# Mutations at a nanobody interface with a helix-turn-helix regulator

A glutamate on one helix of the target sits against the nanobody's CDR3 loop, touching one leucine and hydrogen-bonding to the backbone of the next. It belongs to a largely helical site on a helix-turn-helix transcriptional regulator from Phascolarctobacterium. All structures and binding effects described here are computed, not measured.

Target sequence: MDKERTLMAQLIGEYIVSTRRDKHIRQYALAARADIPQRTLRTLEKGEVDISVYQLSRIVRALDEDMQSFWEELQKDMKVRE

Starting nanobody: EVQLVESGGGLVQPGGSLRLSCAASGFKFSYSYLSWVRQAPGKGLEWVATILSGGDDIDYVDSVKGRFTISRDNAKKSLYLQMNSLRAEDTAVYYCAKILLLNYEILSRGQGTLVTVSS

Numbering is sequential along each chain, not by an antibody scheme. Each step mutates the template, the best nanobody so far.

## Ser53Asp and Leu102Lys

Ser53 in CDR2 hydrogen-bonds to target Asp22, and Leu102 in CDR3 rests against target Gln10. With both mutations applied, predicted binding is roughly maintained, and the template stays. Lys102 adds hydrogen bonds with target Glu14 and Lys46, but those to target Asp22 and Arg21 disappear. Placing one aspartate against another may offset what the lysine adds.

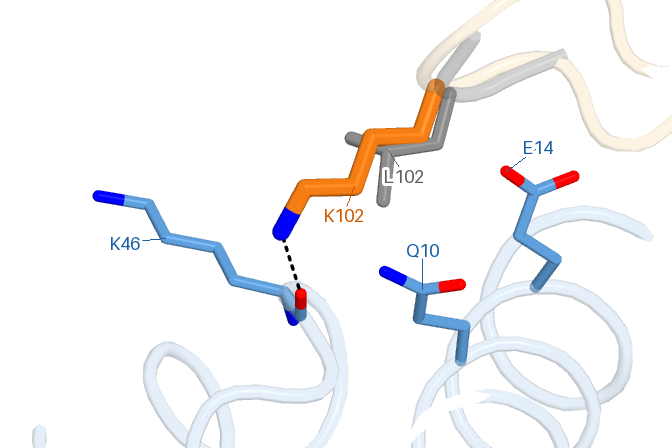
Leu102Lys with target Gln10, Glu14 and Lys46, the old side chain in gray, the new in orange and the target's residues in blue. In every panel, a dashed line is a polar contact in that particular model; the description keeps to bonds found in a majority of the models.

## Ser30Arg and Leu101Gln

Ser30 in CDR1 grazes target Asp22, while the backbone of Leu101 in CDR3 bonds to target Glu14. The variant shows a predicted affinity loss and is dropped. It has no reliable modelled placement, so contacts cannot show which mutation is responsible.

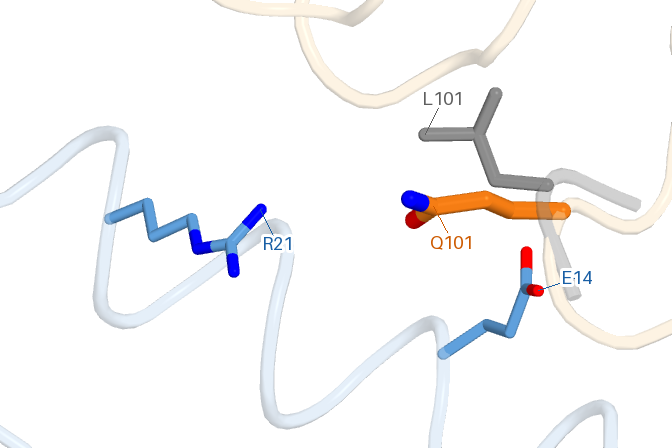
Leu101Gln with target Glu14 and Arg21.

## Asp57Gln and Ile99Tyr

Asp57 in CDR2 forms a salt bridge with target Arg21, and Ile99 in CDR3 brushes target Glu14. What the pair does to predicted binding is leave it much as it is, so neither is kept. Gln57 retains a hydrogen bond to the arginine. New CDR3 contacts with target Gln10 and Lys46 may balance losses at target Ser18 and Arg21.

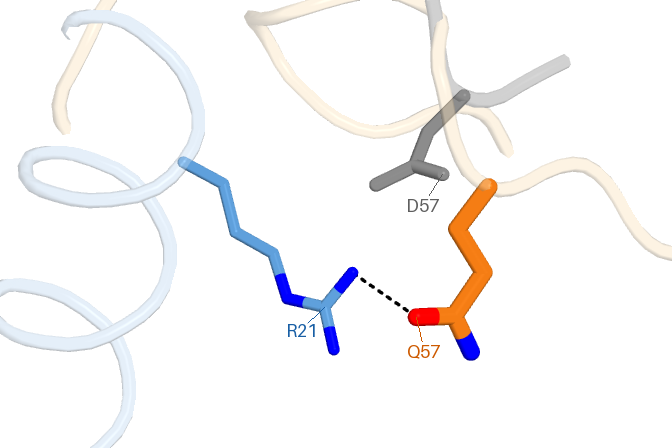
Asp57Gln with target Arg21.

## Tyr31Ile and Ser32Ala

In CDR1, Tyr31 lies against target Asp22, Lys23 and Glu65, with hydrogen bonds to that glutamate and target Ser18. Ser32 has no lasting contact. The mutations make predicted binding stronger, and this variant becomes the template.

Ile31 nestles against target Tyr15, Ser18 and Asp22. The backbone of binder Leu102 now bonds to target Glu14 and binder Leu107 reaches target Asp77, although some contacts with target Ser18 and Arg21 lapse. A compact hydrophobic side chain may fit this helix better, but the two mutations cannot be credited separately.

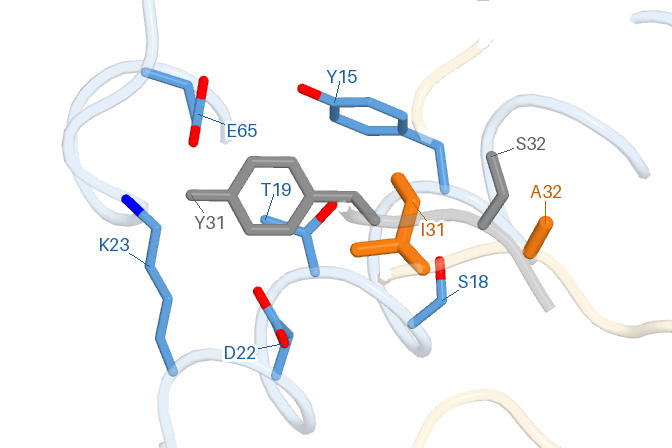
Tyr31Ile and Ser32Ala with target Tyr15, Ser18, Thr19, Asp22, Lys23 and Glu65.

## Tyr104Arg

Tyr104 in CDR3 makes no sustained contact with the target. Tyr104Arg is predicted to impair binding severely and is discarded. No dependable complex emerges. Direct contacts do not explain this, though the aromatic ring may support the loop's shape.

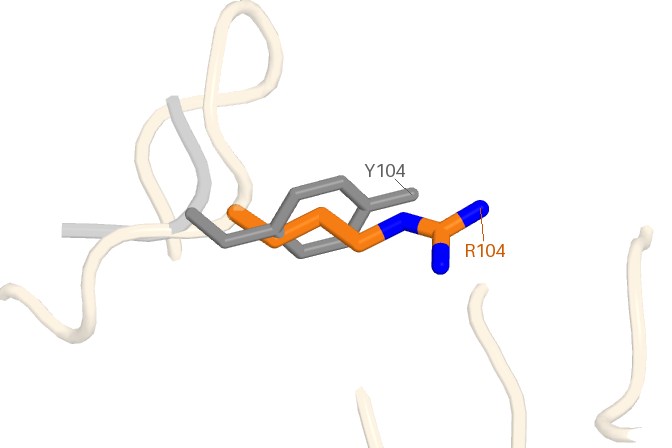
Tyr104Arg, with no target residue near enough to draw.

## Phe27Tyr and Leu102His

Phe27 in CDR1 skims target Glu73 and Lys76, while Leu102 contacts target Gln10 and Glu14. With these mutations applied, binding is expected to be greatly reduced, and the template stands. The nanobody's position becomes uncertain, and either the added hydroxyl or the new ring could be at fault.

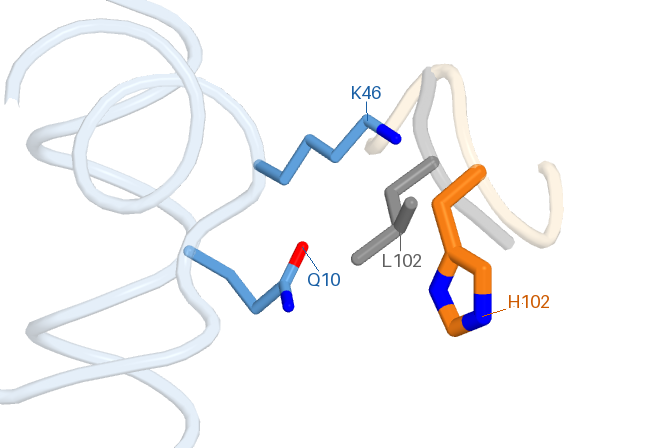
Leu102His with target Gln10 and Lys46.

## Lys28Asn and Leu102Asn

Lys28 in CDR1 forms a salt bridge with target Glu65 and holds target Glu73 through packing and a backbone hydrogen bond. Leu102 meets target Gln10 and Glu14. This variant gives a loss of predicted affinity and is set aside. Asn28 keeps the contacts with target Glu73 but has no charge for the bridge, and Asn102 makes only glancing contacts. Both losses plausibly matter.

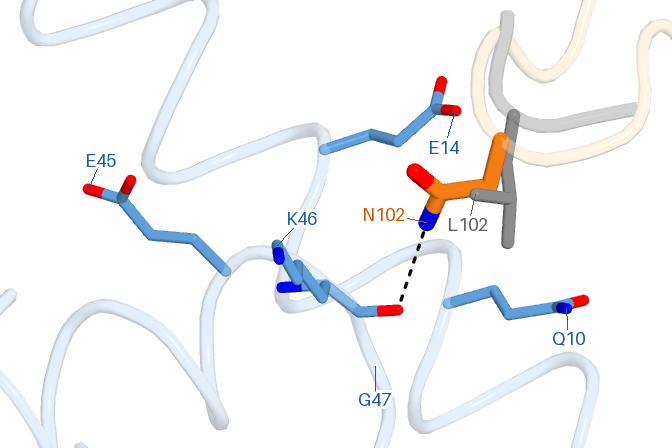
Leu102Asn with target Gln10, Glu14, Glu45, Lys46 and Gly47.

## Lys28Arg and Ile99Asn

Lys28 engages target Glu65 and Glu73, whereas Ile99 hardly reaches target Glu14. The computed effect on binding is to weaken it, so the template is unchanged. Arg28 preserves the lysine's contacts and Asn99 remains marginal, but binder Leu100 loses target Gln10. A polar residue at 99 may unsettle CDR3, although a cost from the arginine is not excluded.

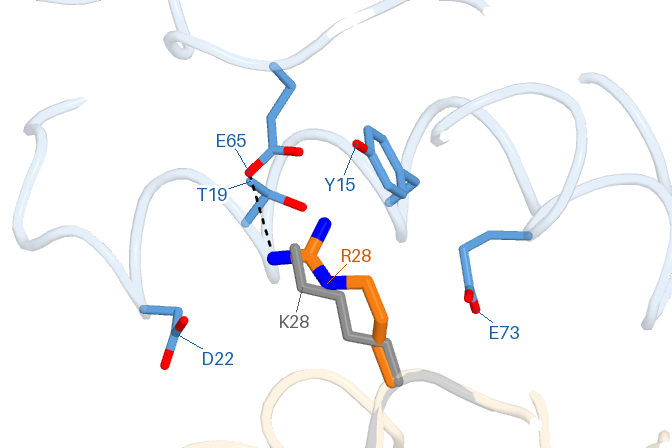
Lys28Arg with target Tyr15, Thr19, Asp22, Glu65 and Glu73.

## Leu100Tyr and Asn103His

In CDR3, Leu100 presses against target Gln10 and Glu14, and Asn103 just meets the same glutamine. The pair makes predicted binding much weaker and is rejected. The model finds no convincing arrangement, perhaps because two larger rings crowd the loop against the helix.

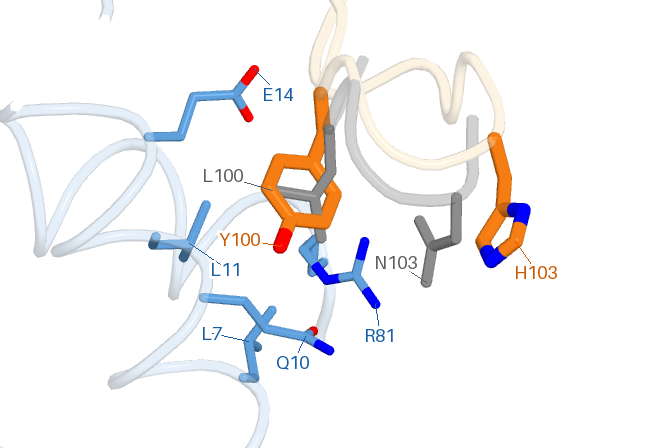
Leu100Tyr and Asn103His with target Leu7, Gln10, Leu11, Glu14 and Arg81.

## Glu105Gln

Glu105 in CDR3 has no stable partner on the target. By prediction, Glu105Gln makes essentially no difference to binding, and the template remains. Gln105 only brushes target Leu7, suggesting that the charge here matters little.

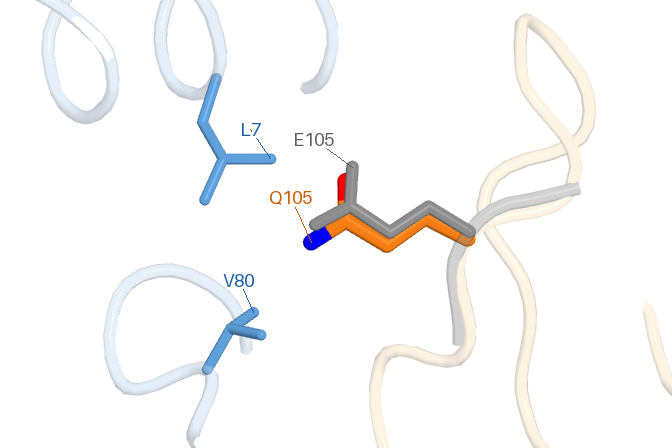
Glu105Gln with target Leu7 and Val80.

## Lys98Asn and Asn103Lys

Lys98, at the base of CDR3, forms a salt bridge with target Asp77, and Asn103 lightly touches target Gln10. With both applied, modelled binding is sharply reduced, and neither is retained. No reliable complex results. Losing the bridge is a plausible cause, but the new lysine may also contribute.

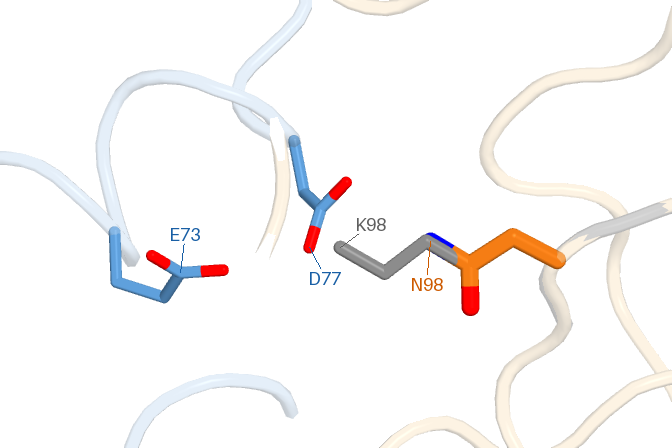
Lys98Asn laid onto the template's pose, with target Glu73 and Asp77.

## Ile99Arg and Leu102Val

Ile99 grazes target Glu14, while Leu102 bonds to it through the backbone and leans on target Gln10. The result is a predicted affinity loss, so the template holds. Val102 keeps both contacts, Arg99 has no steady partner, and contacts appear elsewhere with target Leu11 and Ser18. These changes do not explain the decline, though position 99 may need a nonpolar group to support the loop.

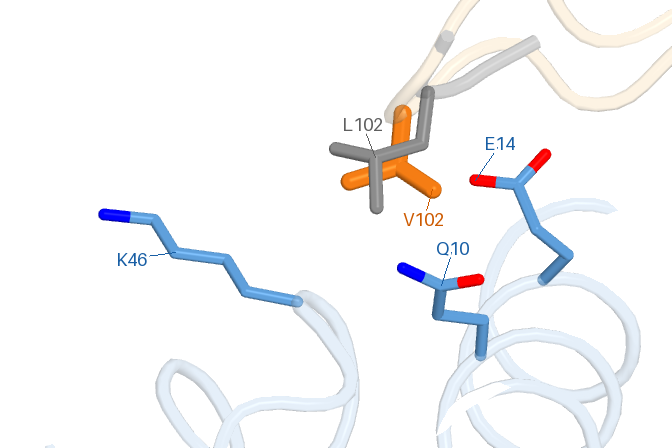
Leu102Val with target Gln10, Glu14 and Lys46.

## Phe27Glu and Ser30Asp

Phe27 sits at the edge of target Glu73 and Lys76, and Ser30 at the edge of target Asp22. What these mutations do to predicted binding is weaken it greatly, and they are dropped. The bound orientation is unresolved. Two new carboxylates may be repelled by this acidic surface, and removing the phenyl ring could also distort CDR1.

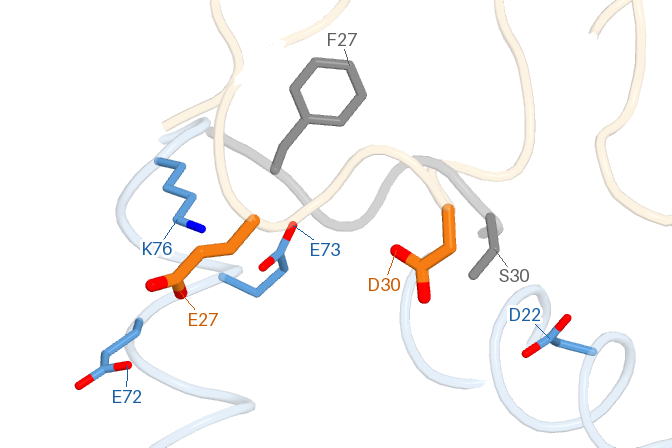
Phe27Glu and Ser30Asp laid onto the template's pose, with target Asp22, Glu72, Glu73 and Lys76.

## Ser30Arg and Glu105Gln

Ser30 scarcely touches target Asp22, and Glu105 has no persistent contact. The mutations make computed binding stronger, and both enter the template.

Arg30 lies against target Asp22 and forms a salt bridge with it, while Gln105 merely skims target Leu7. Because Glu105Gln alone is neutral on the same template, the gain probably comes from the long, positive arginine. The earlier loss with Ser30Arg may therefore reflect Leu101Gln or the different template.

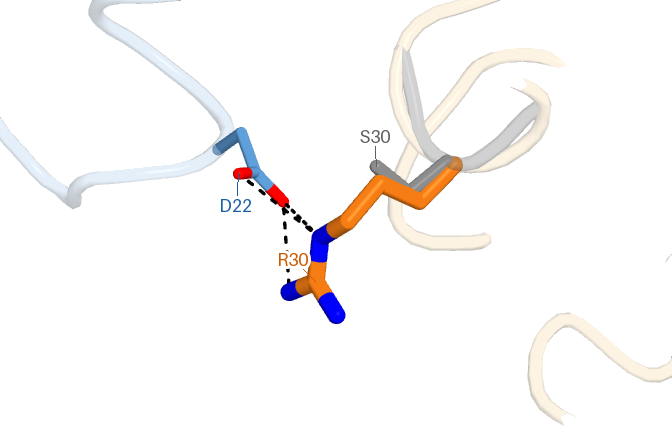
Ser30Arg with target Asp22.

## Leu102Lys

In this template, Leu102 rests on target Gln10 without the backbone bond to target Glu14. Leu102Lys is predicted to improve binding and is carried forward.

Lys102 keeps the packing and restores that bond. Binder Ser53 also bonds to target Ser18, and binder Leu100 reaches target Leu11. Lysine's flexible hydrocarbon stem may replace leucine while letting the loop settle better. In the first step, Ser53Asp or the older template may mask this benefit.

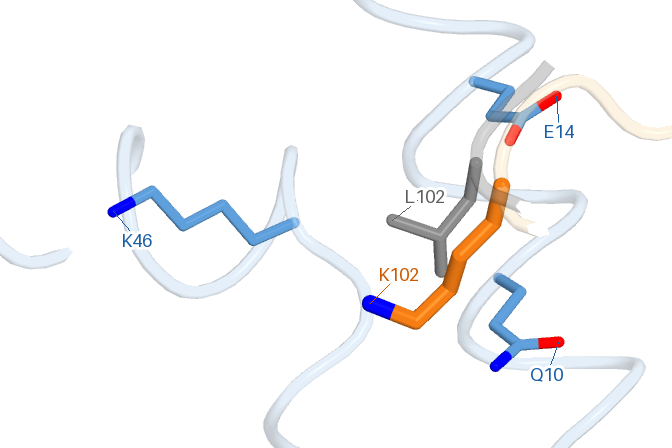
Leu102Lys with target Gln10, Glu14 and Lys46.

## Gly26Ile and Leu107Val

The backbone of Gly26 in CDR1 bonds to target Lys76, and Leu107 in CDR3 lies against target Leu11 and Asp77. With the pair applied, predicted binding is heavily reduced, and the template stays. No trustworthy placement is found. Isoleucine may disfavor a backbone shape open to glycine, and valine may be too short to replace leucine.

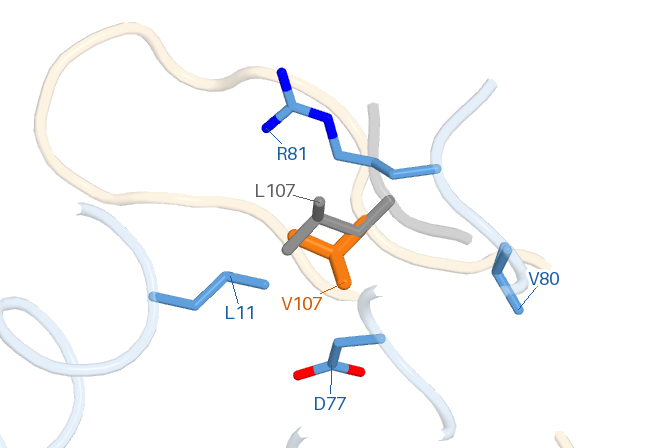
Leu107Val with target Leu11, Asp77, Val80 and Arg81.

## Gly54Phe and Tyr104Arg

Neither Gly54 in CDR2 nor Tyr104 steadily touches the target in this template. The variant shows a large predicted affinity loss and is discarded. Its complex is too uncertain to interpret. Since Tyr104Arg alone gives a large loss on an earlier template, little can be inferred about Gly54Phe.

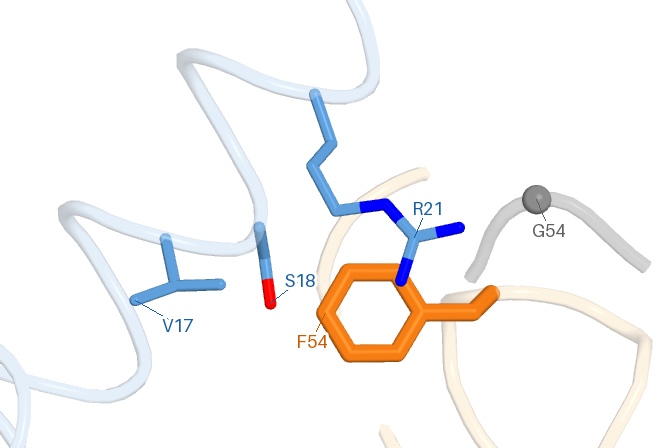
Gly54Phe with target Val17, Ser18 and Arg21.

## The resulting design

The best design combines Ser30Arg, Tyr31Ile, Ser32Ala, Leu102Lys and Glu105Gln. It is predicted to bind far better than the starting nanobody, with moderate confidence in the modelled interface.

Final sequence: EVQLVESGGGLVQPGGSLRLSCAASGFKFRIAYLSWVRQAPGKGLEWVATILSGGDDIDYVDSVKGRFTISRDNAKKSLYLQMNSLRAEDTAVYYCAKILLKNYQILSRGQGTLVTVSS

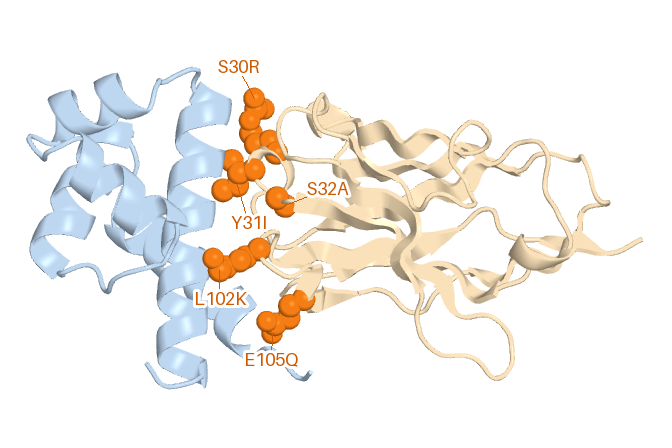
The final complex, with the target pale blue, the binder pale orange and the mutated side chains as orange spheres.

## What the target wants from a binder

The predictions favor complementary charges: binder Lys28, Arg30 and Lys98 pair with target Glu65, Asp22 and Asp77, respectively. The bridge from binder Asp57 to target Arg21 seems more dispensable.

They also favor aliphatic packing along the helices. Binder Ile31, introduced together with Ala32, lies on target Tyr15 and Ser18, while binder Leu100 and Leu107 both meet target Leu11. Lysine is the preferred side chain tried at binder position 102, where it covers target Gln10 and, like its neighbor Leu101, offers its backbone to target Glu14.

The predictions argue against arginine in place of binder Tyr104, despite that tyrosine's lack of steady contact. More tentatively, because the evidence comes from paired mutations, they disfavor acidic residues at binder positions 27 and 30, loss of positive charge at 28 or 98, strongly polar residues at 99, added bulk at 26 or 100, and a shorter side chain at 107.